# Binder substitutions against bacterial ureidoglycolate hydrolase

The most distinctive residue of this site is a tryptophan, the only one there, set on a strand near a loop that carries two adjacent tyrosines. The target is ureidoglycolate hydrolase from Bacteria, and the sequence shown may be a single domain of it. No laboratory measurement was made: the structures were modelled, and each effect was called from a structure prediction model's interface score.

Target sequence: MHNVKVEPLTVEAFEPYGDVLTLPTSAGRTYYNDALENLRKEANPSLSLSLREPSPALPLQATMLERHEYSSQTFIPIEAEQYLVVVAPHLPDGGPDVMQARAFLAKGDQGVTYRANTWHHGMTVFGRPACFAVFMWATGGEGDEDFVEVEPFNVLPNQERFTL

Starting binder sequence: GKEEKEEIKKRFRRQMQLIEQAFDSMMEHAEKNGGGNAEKNKEKLREMMEYLMQLMEKRFKQQMKEAEEEQ

In silico complex, binder last:
């Protein structure tokens, strides 16, 4: 079974998959426009709130990934402490390449925007329940989401803090 | 404790800033890419942002109440 160790969520590491939203450290305005994308003229702005119950500590076995082929998707954490972001690049047929999957441990003051068509795992939170504001362009139809089962893979802690 | 209220305030400020920055980016995107729908999409986004900010203010007030009662 393939294993992926978590790494810190950083702008450089996440760039192929999207933007990392962080608080500014100086006066001024920072735009996170690089990953924002709406590929369907008929899609409308959609905001939802997602409450996530905490999962057990790592390791996580991932068995399903999802994508939004025609829209970027933004997650803004509301009272999250830590959460897991898992992404995969595409195989030649467009499916998820789990052998090249990456996992990032995000802090509660970081948001993410996935680029359109990015394979990702559902948000996994630790410790306490967390809420996310979730934004994308949506039609309400089947083109909004695509879920696939994948060859299972594990997401492991980097520092073995969950080893007894 | 007593400094729990300061942490609640700090967290609230950070949450509000993150929300504003995210929605500013979405509204700028709508302006550049919305064509004839640009103003309608921007207005919708502003309404969504205002709703979310009101929700966060309500949660903030509740957290401040709870922190005050724990003395």
């Amino acid at each position: 079974m393939h294993n992926v160790k978590v790494e810190p969520l950083t702008v450089e590491a996440f760039e192929p998959y999207g933007d990392v939203l962080t608080l500014p450290t100086s006066a001024g305005r920072t735009y996170y426009n690089d990953a924002l994308e709406n590929l369907r003229k008929e899609a409308n702005p959609s905001l939802s709130l997602s409450l996530r119950e905490p999962s057990p500590a790592l390791p996580l076995q991932a068995t399903m990934l999802e994508r939004h082929e025609y829209s970027s998707q933004t997650f803004i954490p509301i009272e999250a402490e830590q959460y897991l972001v898992v992404v995969a690049p595409h195989l030649p047929d467009g499916g998820p390449d789990v052998m090249q999957a990456r996992a990032f441990l995000a802090k509660g003051d970081q948001g993410v925007t996935y680029r359109a068509n990015t394979w990702h795992h559902g948000m996994t939170v630790f410790g306490r329940p967390a809420c996310f504001a979730v934004f994308m362009w949506a039609t309400g139809g089947e083109g909004d989401e695509d879920f696939v089962e994948v060859e299972p893979f594990n997401v492991l802690p980097n520092q073995e803090r969950f080893t007894l | 404790g007593k400094e729990e209220k300061e942490e609640i305030k700090k967290r609230f400020r950070r949450q509000m800033q993150l929300i504003e920055q995210a929605f500013d980016s979405m509204m700028e995107h709508a302006e550049k890419n919305g064509g004839g729908n640009a103003e309608k999409n921007k207005e919708k986004l502003r309404e969504m942002m205002e709703y979310l900010m009101q929700l966060m203010e309500k949660r903030f007030k509740q957290q401040m109440k709870e922190a005050e009662e724990e003395q």

The tryptophan is W137 and the tyrosines are Y31 and Y32. Around them lie apolar strand residues (L47, I76, I78, F135), a loop with L23, R29, N33 and L36, and the acidic E79. The binder is a 71-residue minibinder that meets this surface with two helices. In the starting model, helix 1 placed L18, A22, F23 and M26 over the apolar strands, while S25 and E28 faced the tyrosine loop. Helix 2 added L45, M48, L52 and M56, with R59 and Q63 reaching E79. Each design below carried one substitution and was compared with the current lead, which at first was the starting binder.

## E28D

E28, on helix 1, lay against target Y31 and hydrogen-bonded to N33. The substitution shortened the side chain by one carbon and kept its negative charge. For the E28D design, predicted affinity for the target rose relative to the current lead, and the design became the new lead. D28 kept both contacts, so the contacts did not explain the gain.

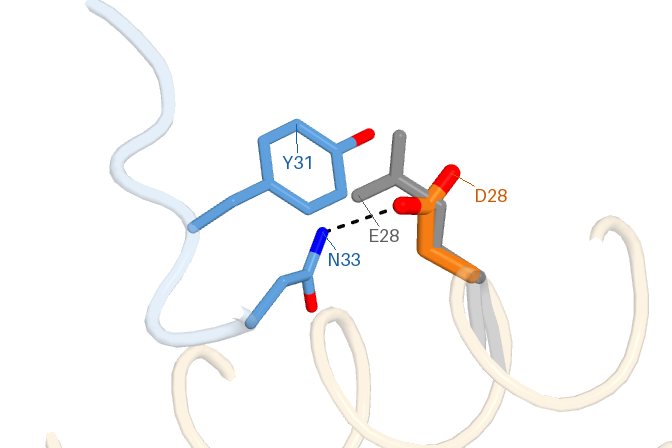
Close-up of E28D, with the old side chain in gray, the new one in orange and target residues Y31 and N33 in blue. Here and below, any dashes link polar atoms that lie close in one sampled model; the text counts only contacts that most of the models share.

## F23M

F23, on helix 1, rested on target I76. The substitution replaced its aromatic ring with a flexible, still apolar chain. With F23M made, the binder was expected to bind the target worse, and the lead was retained. M23 held no lasting contact with the target, and neighboring M26 lost its contact with L36. The flexible chain was probably a poorer filler of this apolar spot than the rigid ring.

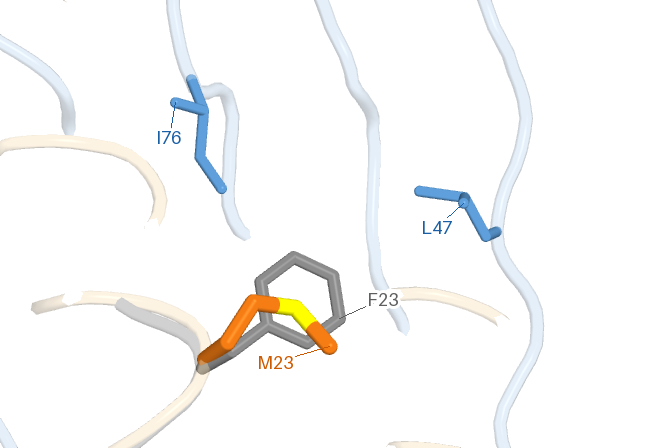
Close-up of F23M with target residues L47 and I76.

## H29Y

H29, near the end of helix 1, touched target L36 and W137. The substitution introduced a larger aromatic ring bearing a hydroxyl. Due to H29Y, the interaction was predicted to be reinforced, and Y29 was carried forward. It kept both contacts, added one with E37, and hydrogen-bonded to the backbone of N38. The larger ring probably suited the surface beside L36 and W137, although this design alone could not separate the ring's effect from the hydroxyl's.

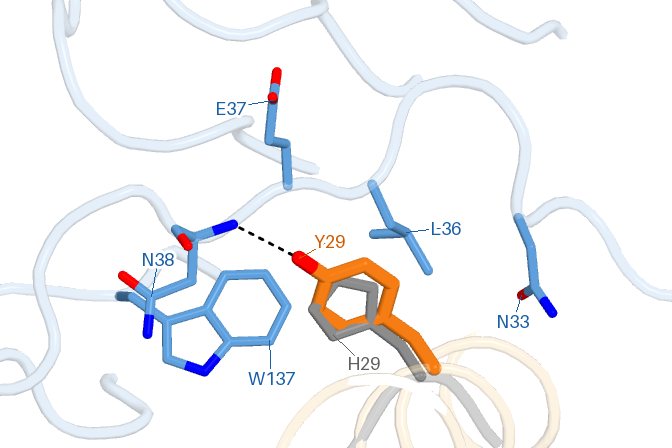
Close-up of H29Y with target residues N33, L36, E37, N38 and W137.

## Q15K

Q15, on helix 1, packed against target I78 and hydrogen-bonded to its backbone. The substitution exchanged a neutral amide for a longer, positively charged chain. As far as binding the target was concerned, Q15K was predicted to be neutral, and the lead stood. K15 hydrogen-bonded instead to the backbones of P77 and G108. Elsewhere, Y51 gained contact with L49 while Q63 lost its hydrogen bond to E79. One set of polar contacts had probably substituted for another.

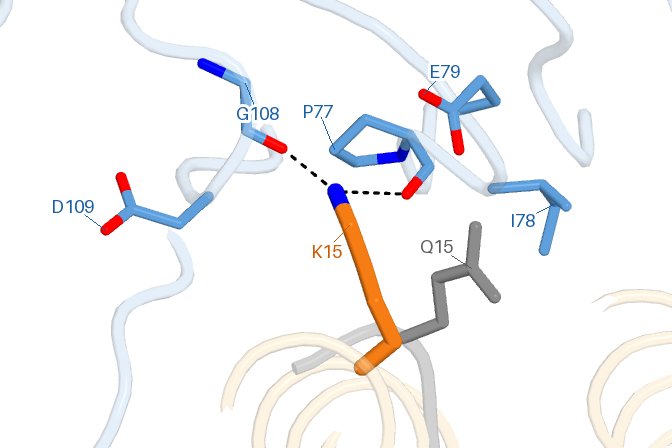
Close-up of Q15K with target residues P77, I78, E79, G108 and D109.

## Q63K

Q63, on helix 2, hydrogen-bonded to target E79. The substitution placed a positive charge opposite that acid. The predicted effect of Q63K on binding was null, and Q63 was kept. K63 formed a salt bridge with E79 in place of the hydrogen bond. R59 already paired with E79 in the starting model, so a second positive charge may have had little to add.

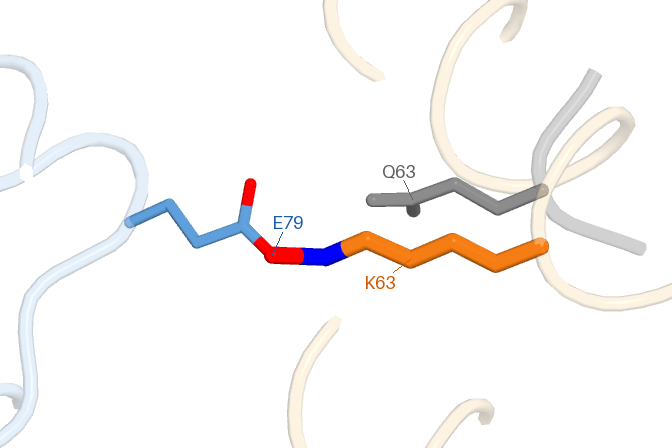
Close-up of Q63K with target residue E79.

## S25T

S25, on helix 1, sat against target Y32 and hydrogen-bonded to its backbone. The substitution kept the hydroxyl and added one methyl group. S25T was computed to be strongly destabilizing for binding, a large drop, and S25 stayed in the lead. T25 retained the hydrogen bond and even gained contacts with Y31 and N33, so the contact list did not account for the loss. Crowding by the added methyl is one possible reason.

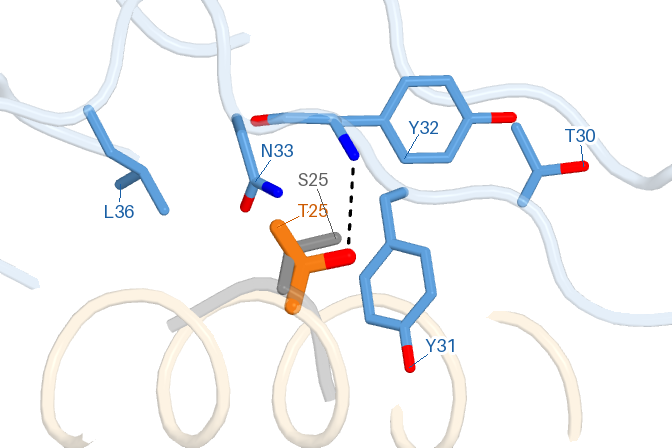
Close-up of S25T with target residues T30, Y31, Y32, N33 and L36.

## Y29F

Y29, introduced by H29Y, touched target L36, E37 and W137 and hydrogen-bonded to the backbone of N38. The substitution removed only the hydroxyl. For the Y29F design, predicted affinity stayed level with that of the current lead, which was left unchanged. F29 kept all three packing contacts and lost the hydrogen bond. The aromatic ring therefore probably mattered more here than the hydroxyl.

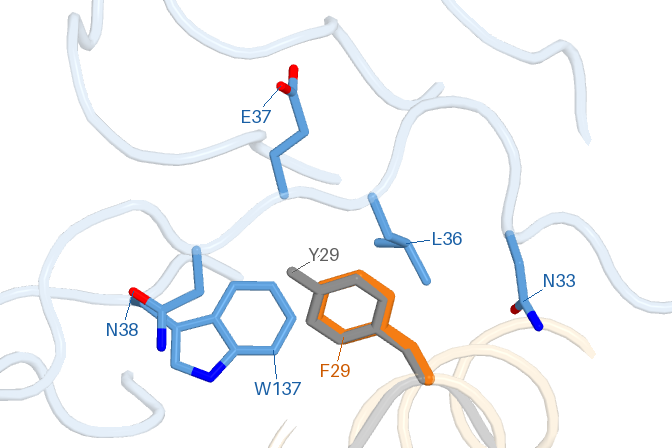
Close-up of Y29F with target residues N33, L36, E37, N38 and W137.

## Q21I

Q21, on helix 1, hydrogen-bonded to the backbone of target T22 in the current lead. The substitution replaced a polar amide with a branched, apolar side chain. With Q21I made, the binder was expected to bind the target better, and I21 entered the lead. It gave up the hydrogen bond and packed against L23 and Y32. An apolar side chain was probably the better match for these two residues.

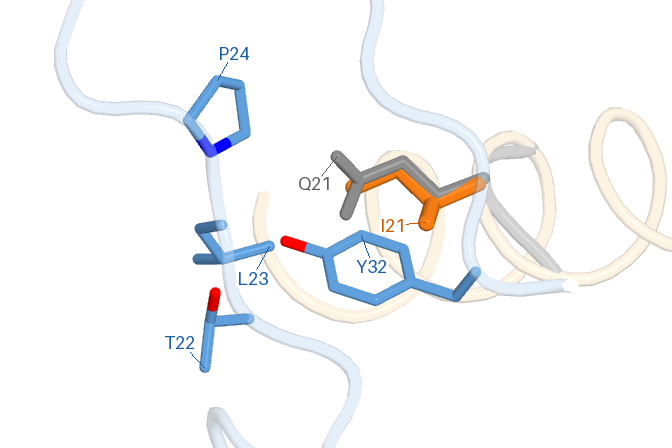
Close-up of Q21I with target residues T22, L23, P24 and Y32.

## L18E

L18, on helix 1, was in contact with target L23, P77 and D109. The substitution put a negative charge in place of an apolar chain. Due to L18E, the interaction was predicted to be undermined, and the lead kept L18. E18 touched only L23. F23 gained contact with I76, but R14 lost its hydrogen bond to the backbone of G108. A negative charge was probably ill suited to a spot lined by apolar residues and acidic D109.

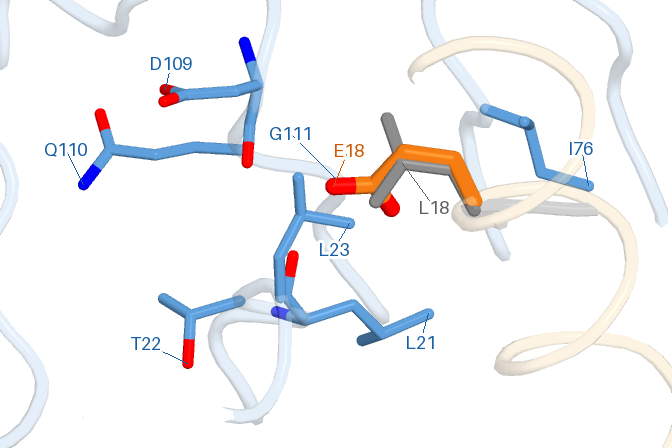
Close-up of L18E with target residues L21, T22, L23, I76, D109, Q110 and G111.

## M53L

M53, on helix 2, had no lasting contact with the target. The substitution exchanged one apolar side chain for another. As far as binding the target was concerned, M53L was predicted to be neutral, and M53 remained. L53 also stayed clear of the target. Nearby, L52 gained contact with target L47 while F23 lost it. With no direct role at the interface, this position probably had little leverage on binding.

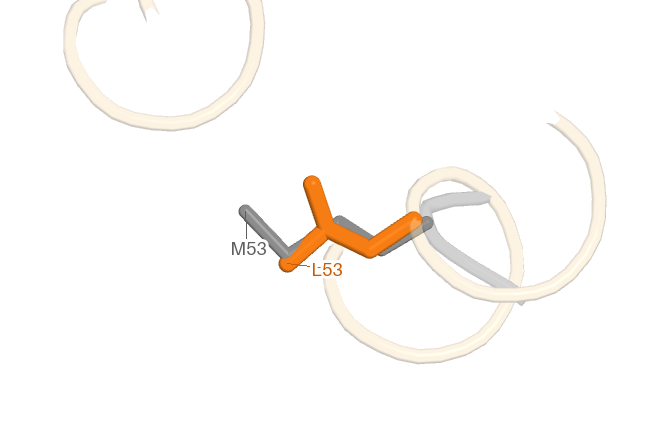
Close-up of M53L, where no target residue is close enough to be drawn.

## L45V

L45, on helix 2, leaned on target F135. The substitution shortened the apolar side chain. The predicted effect of L45V on binding was null, and the lead did not change. V45 kept F135 and also met P45, while F23 gained contact with I76. The smaller side chain was probably still apolar enough for this surface.

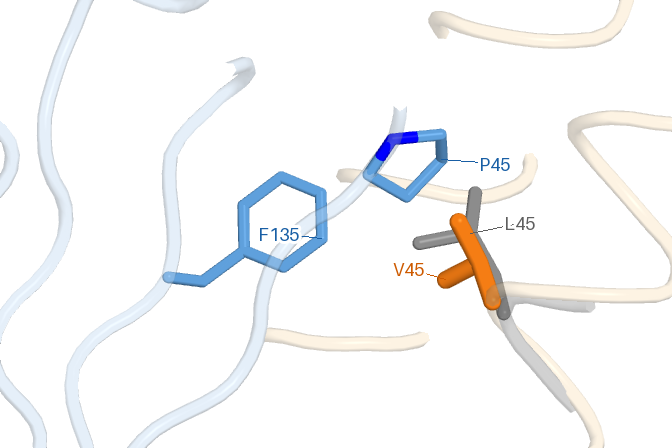
Close-up of L45V with target residues P45 and F135.

## M48F

M48, on helix 2, spanned target P45, S46, L47 and F135. The substitution replaced a flexible chain with a bulky aromatic ring. M48F was computed to be destabilizing for binding, and M48 was retained. F48 touched only S46 and L47. K44 gained a hydrogen bond to N44, and L55 a contact with L49, but F23 lost L47, M26 lost L36, and R59 no longer packed against E79. The rigid ring probably could not follow this surface as the flexible methionine did.

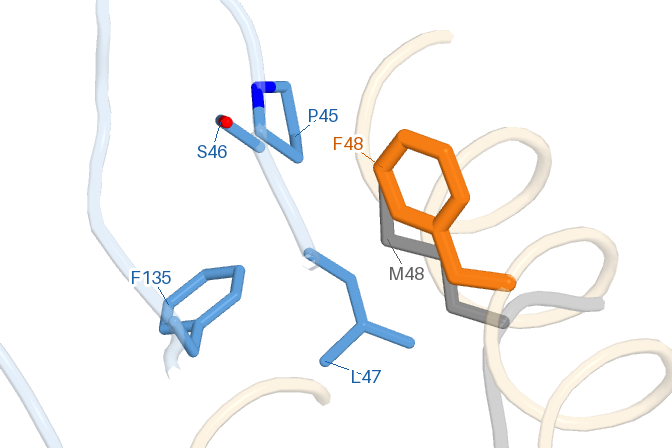
Close-up of M48F with target residues P45, S46, L47 and F135.

## D24W

D24, on helix 1, made only marginal contact with target R29 and Y31 in the current lead, although it had formed a salt bridge with R29 in the starting model. The substitution replaced the acid with a large aromatic side chain. For the D24W design, predicted affinity stayed level with that of the lead, which was not replaced. W24 packed against R29, and F23 gained I76, while R14 lost L23. The new contact may simply have offset the lost charge.

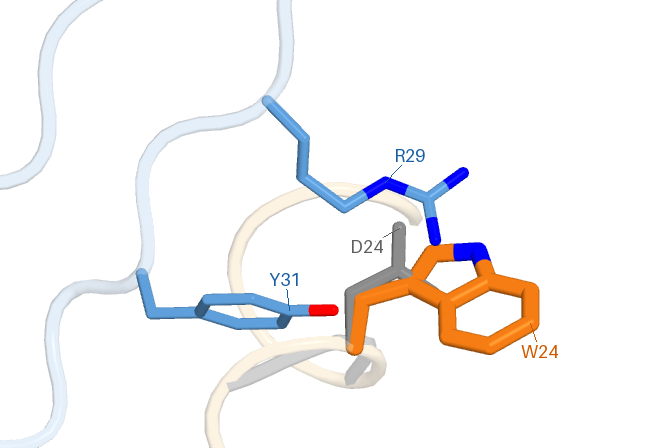
Close-up of D24W with target residues R29 and Y31.

## D24Q

The same D24, with its marginal contacts to target R29 and Y31, was next changed to a neutral amide. With D24Q made, the binder was expected to bind the target equally well, and D24 stayed. Q24 had the same faint contacts. L52 gained L47, and R14 lost L23. A negative charge was probably not essential at this position.

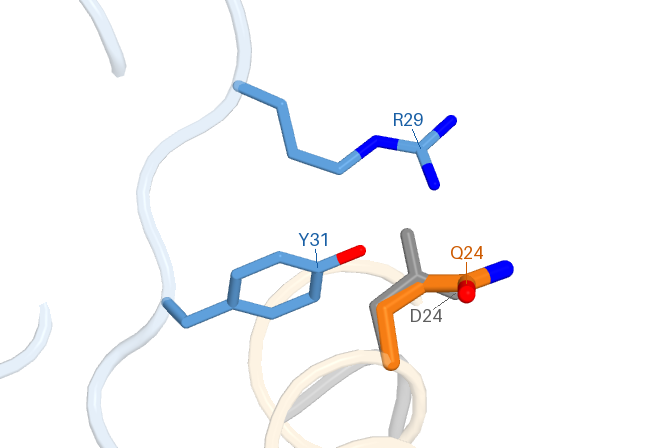
Close-up of D24Q with target residues R29 and Y31.

## M26I

M26, on helix 1, packed against target L36, T74 and F135. The substitution exchanged a long apolar chain for a shorter, branched one. Due to M26I, the interaction was predicted to be undisturbed, and the lead stood. I26 kept L36 and F135, lost T74 and reached W137. Apolar character was probably what mattered most here.

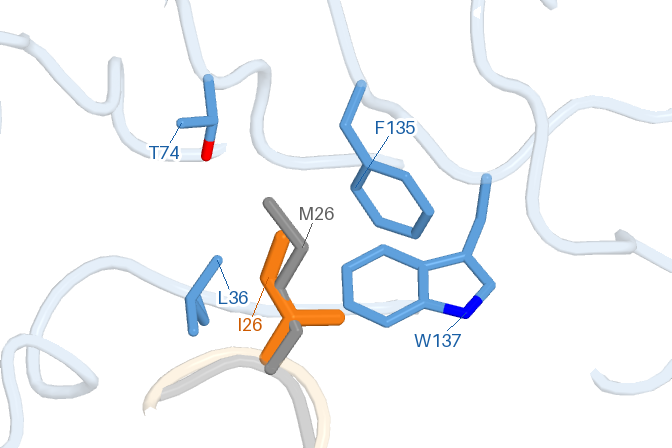
Close-up of M26I with target residues L36, T74, F135 and W137.

## D28H

D28, introduced by E28D, lay against target Y31 and hydrogen-bonded to N33. The substitution replaced the acid with an aromatic, polar ring. As far as binding the target was concerned, D28H was predicted to be neutral, and D28 remained. H28 preserved both contacts, although R14 lost L23 and R59 lost its packing against E79. A polar side chain that reached N33 was probably sufficient, with or without a negative charge.

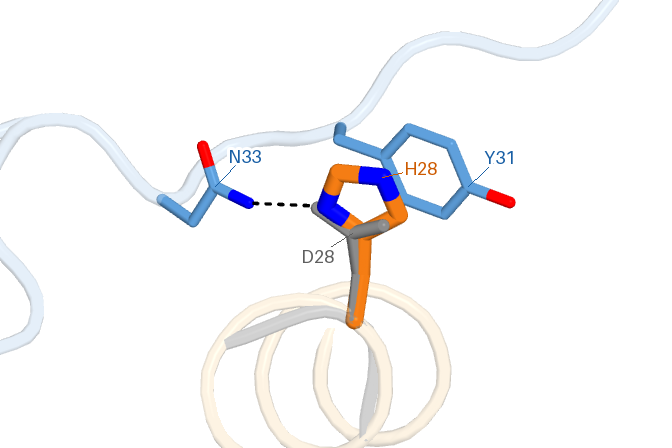
Close-up of D28H with target residues Y31 and N33.

## I21V

I21, introduced by Q21I, packed against target L23 and Y32. The substitution trimmed one carbon from the branched side chain. The predicted effect of I21V on binding was null, and I21 was kept. V21 held Y32 but lost L23. The remaining apolar contact was probably enough.

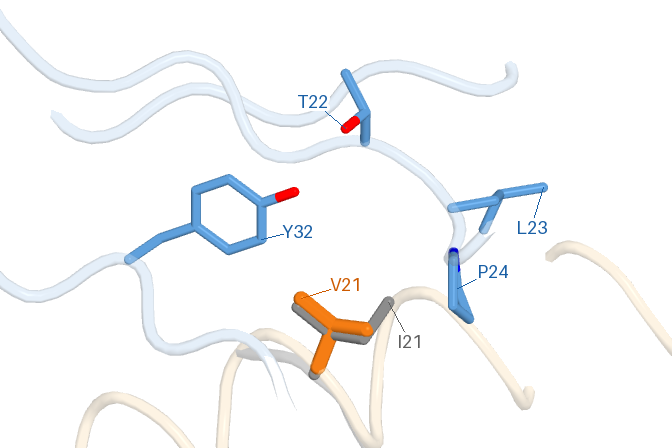
Close-up of I21V with target residues T22, L23, P24 and Y32.

## Y29F, with I21 in place

Y29F was modelled again, now in a lead that carried I21. Y29 still touched target L36, E37 and W137 and hydrogen-bonded to the backbone of N38. Y29F was again computed to be neutral for binding, and Y29 stayed. F29 kept the packing and lost the hydrogen bond, consistent with the ring being the more important part.

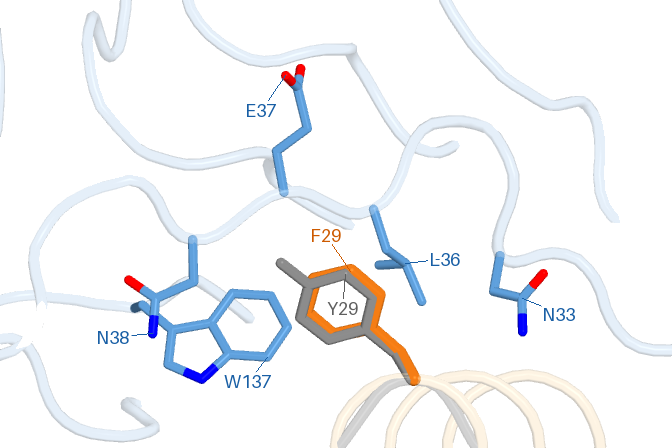
Close-up of Y29F with target residues N33, L36, E37, N38 and W137.

## The overall best design

The last lead, E28D + H29Y + Q21I, was the overall best, with predicted binding far better than that of the starting binder.

Final binder sequence: GKEEKEEIKKRFRRQMQLIEIAFDSMMDYAEKNGGGNAEKNKEKLREMMEYLMQLMEKRFKQQMKEAEEEQ

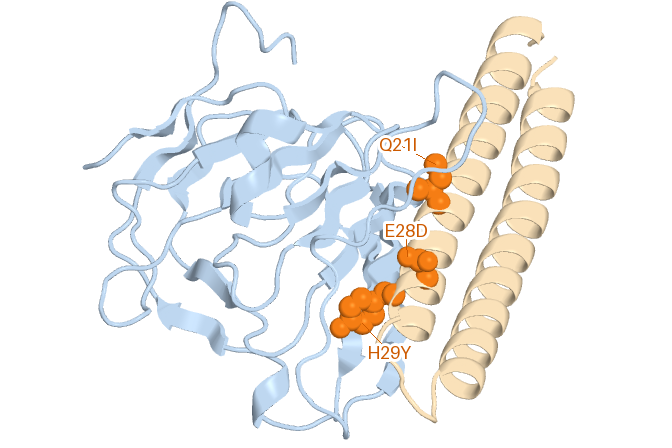
The whole final complex, with the target in pale blue, the binder in pale orange and the side chains that differ from the start as orange spheres.

## What this target wants from a binder

The predictions favored an apolar core on helix 1. Position 18 called for an apolar side chain and did not tolerate glutamate. Position 23 favored phenylalanine over methionine, and position 26 accepted either methionine or isoleucine. At position 21, isoleucine improved on glutamine, and valine served equally well beside Y32.

Near W137, position 29 favored a tyrosine or phenylalanine ring over histidine, and the hydroxyl appeared dispensable. Facing Y31 and N33, position 28 favored aspartate over glutamate and accepted histidine, for reasons the contacts left open. Position 25 favored serine; even threonine was predicted to be costly.

On helix 2, position 48 favored flexible methionine over phenylalanine, whereas position 45 accepted leucine or valine. Opposite E79, position 63 worked equally well with glutamine or lysine. Positions 15, 24 and 53 tolerated the changes modelled there, so they offered freedom more than leverage.

The predictions therefore advised against a charge at position 18, added bulk at position 25 and a rigid ring at position 48. They also suggested that an extra contact or hydrogen bond is not by itself a sign of better binding.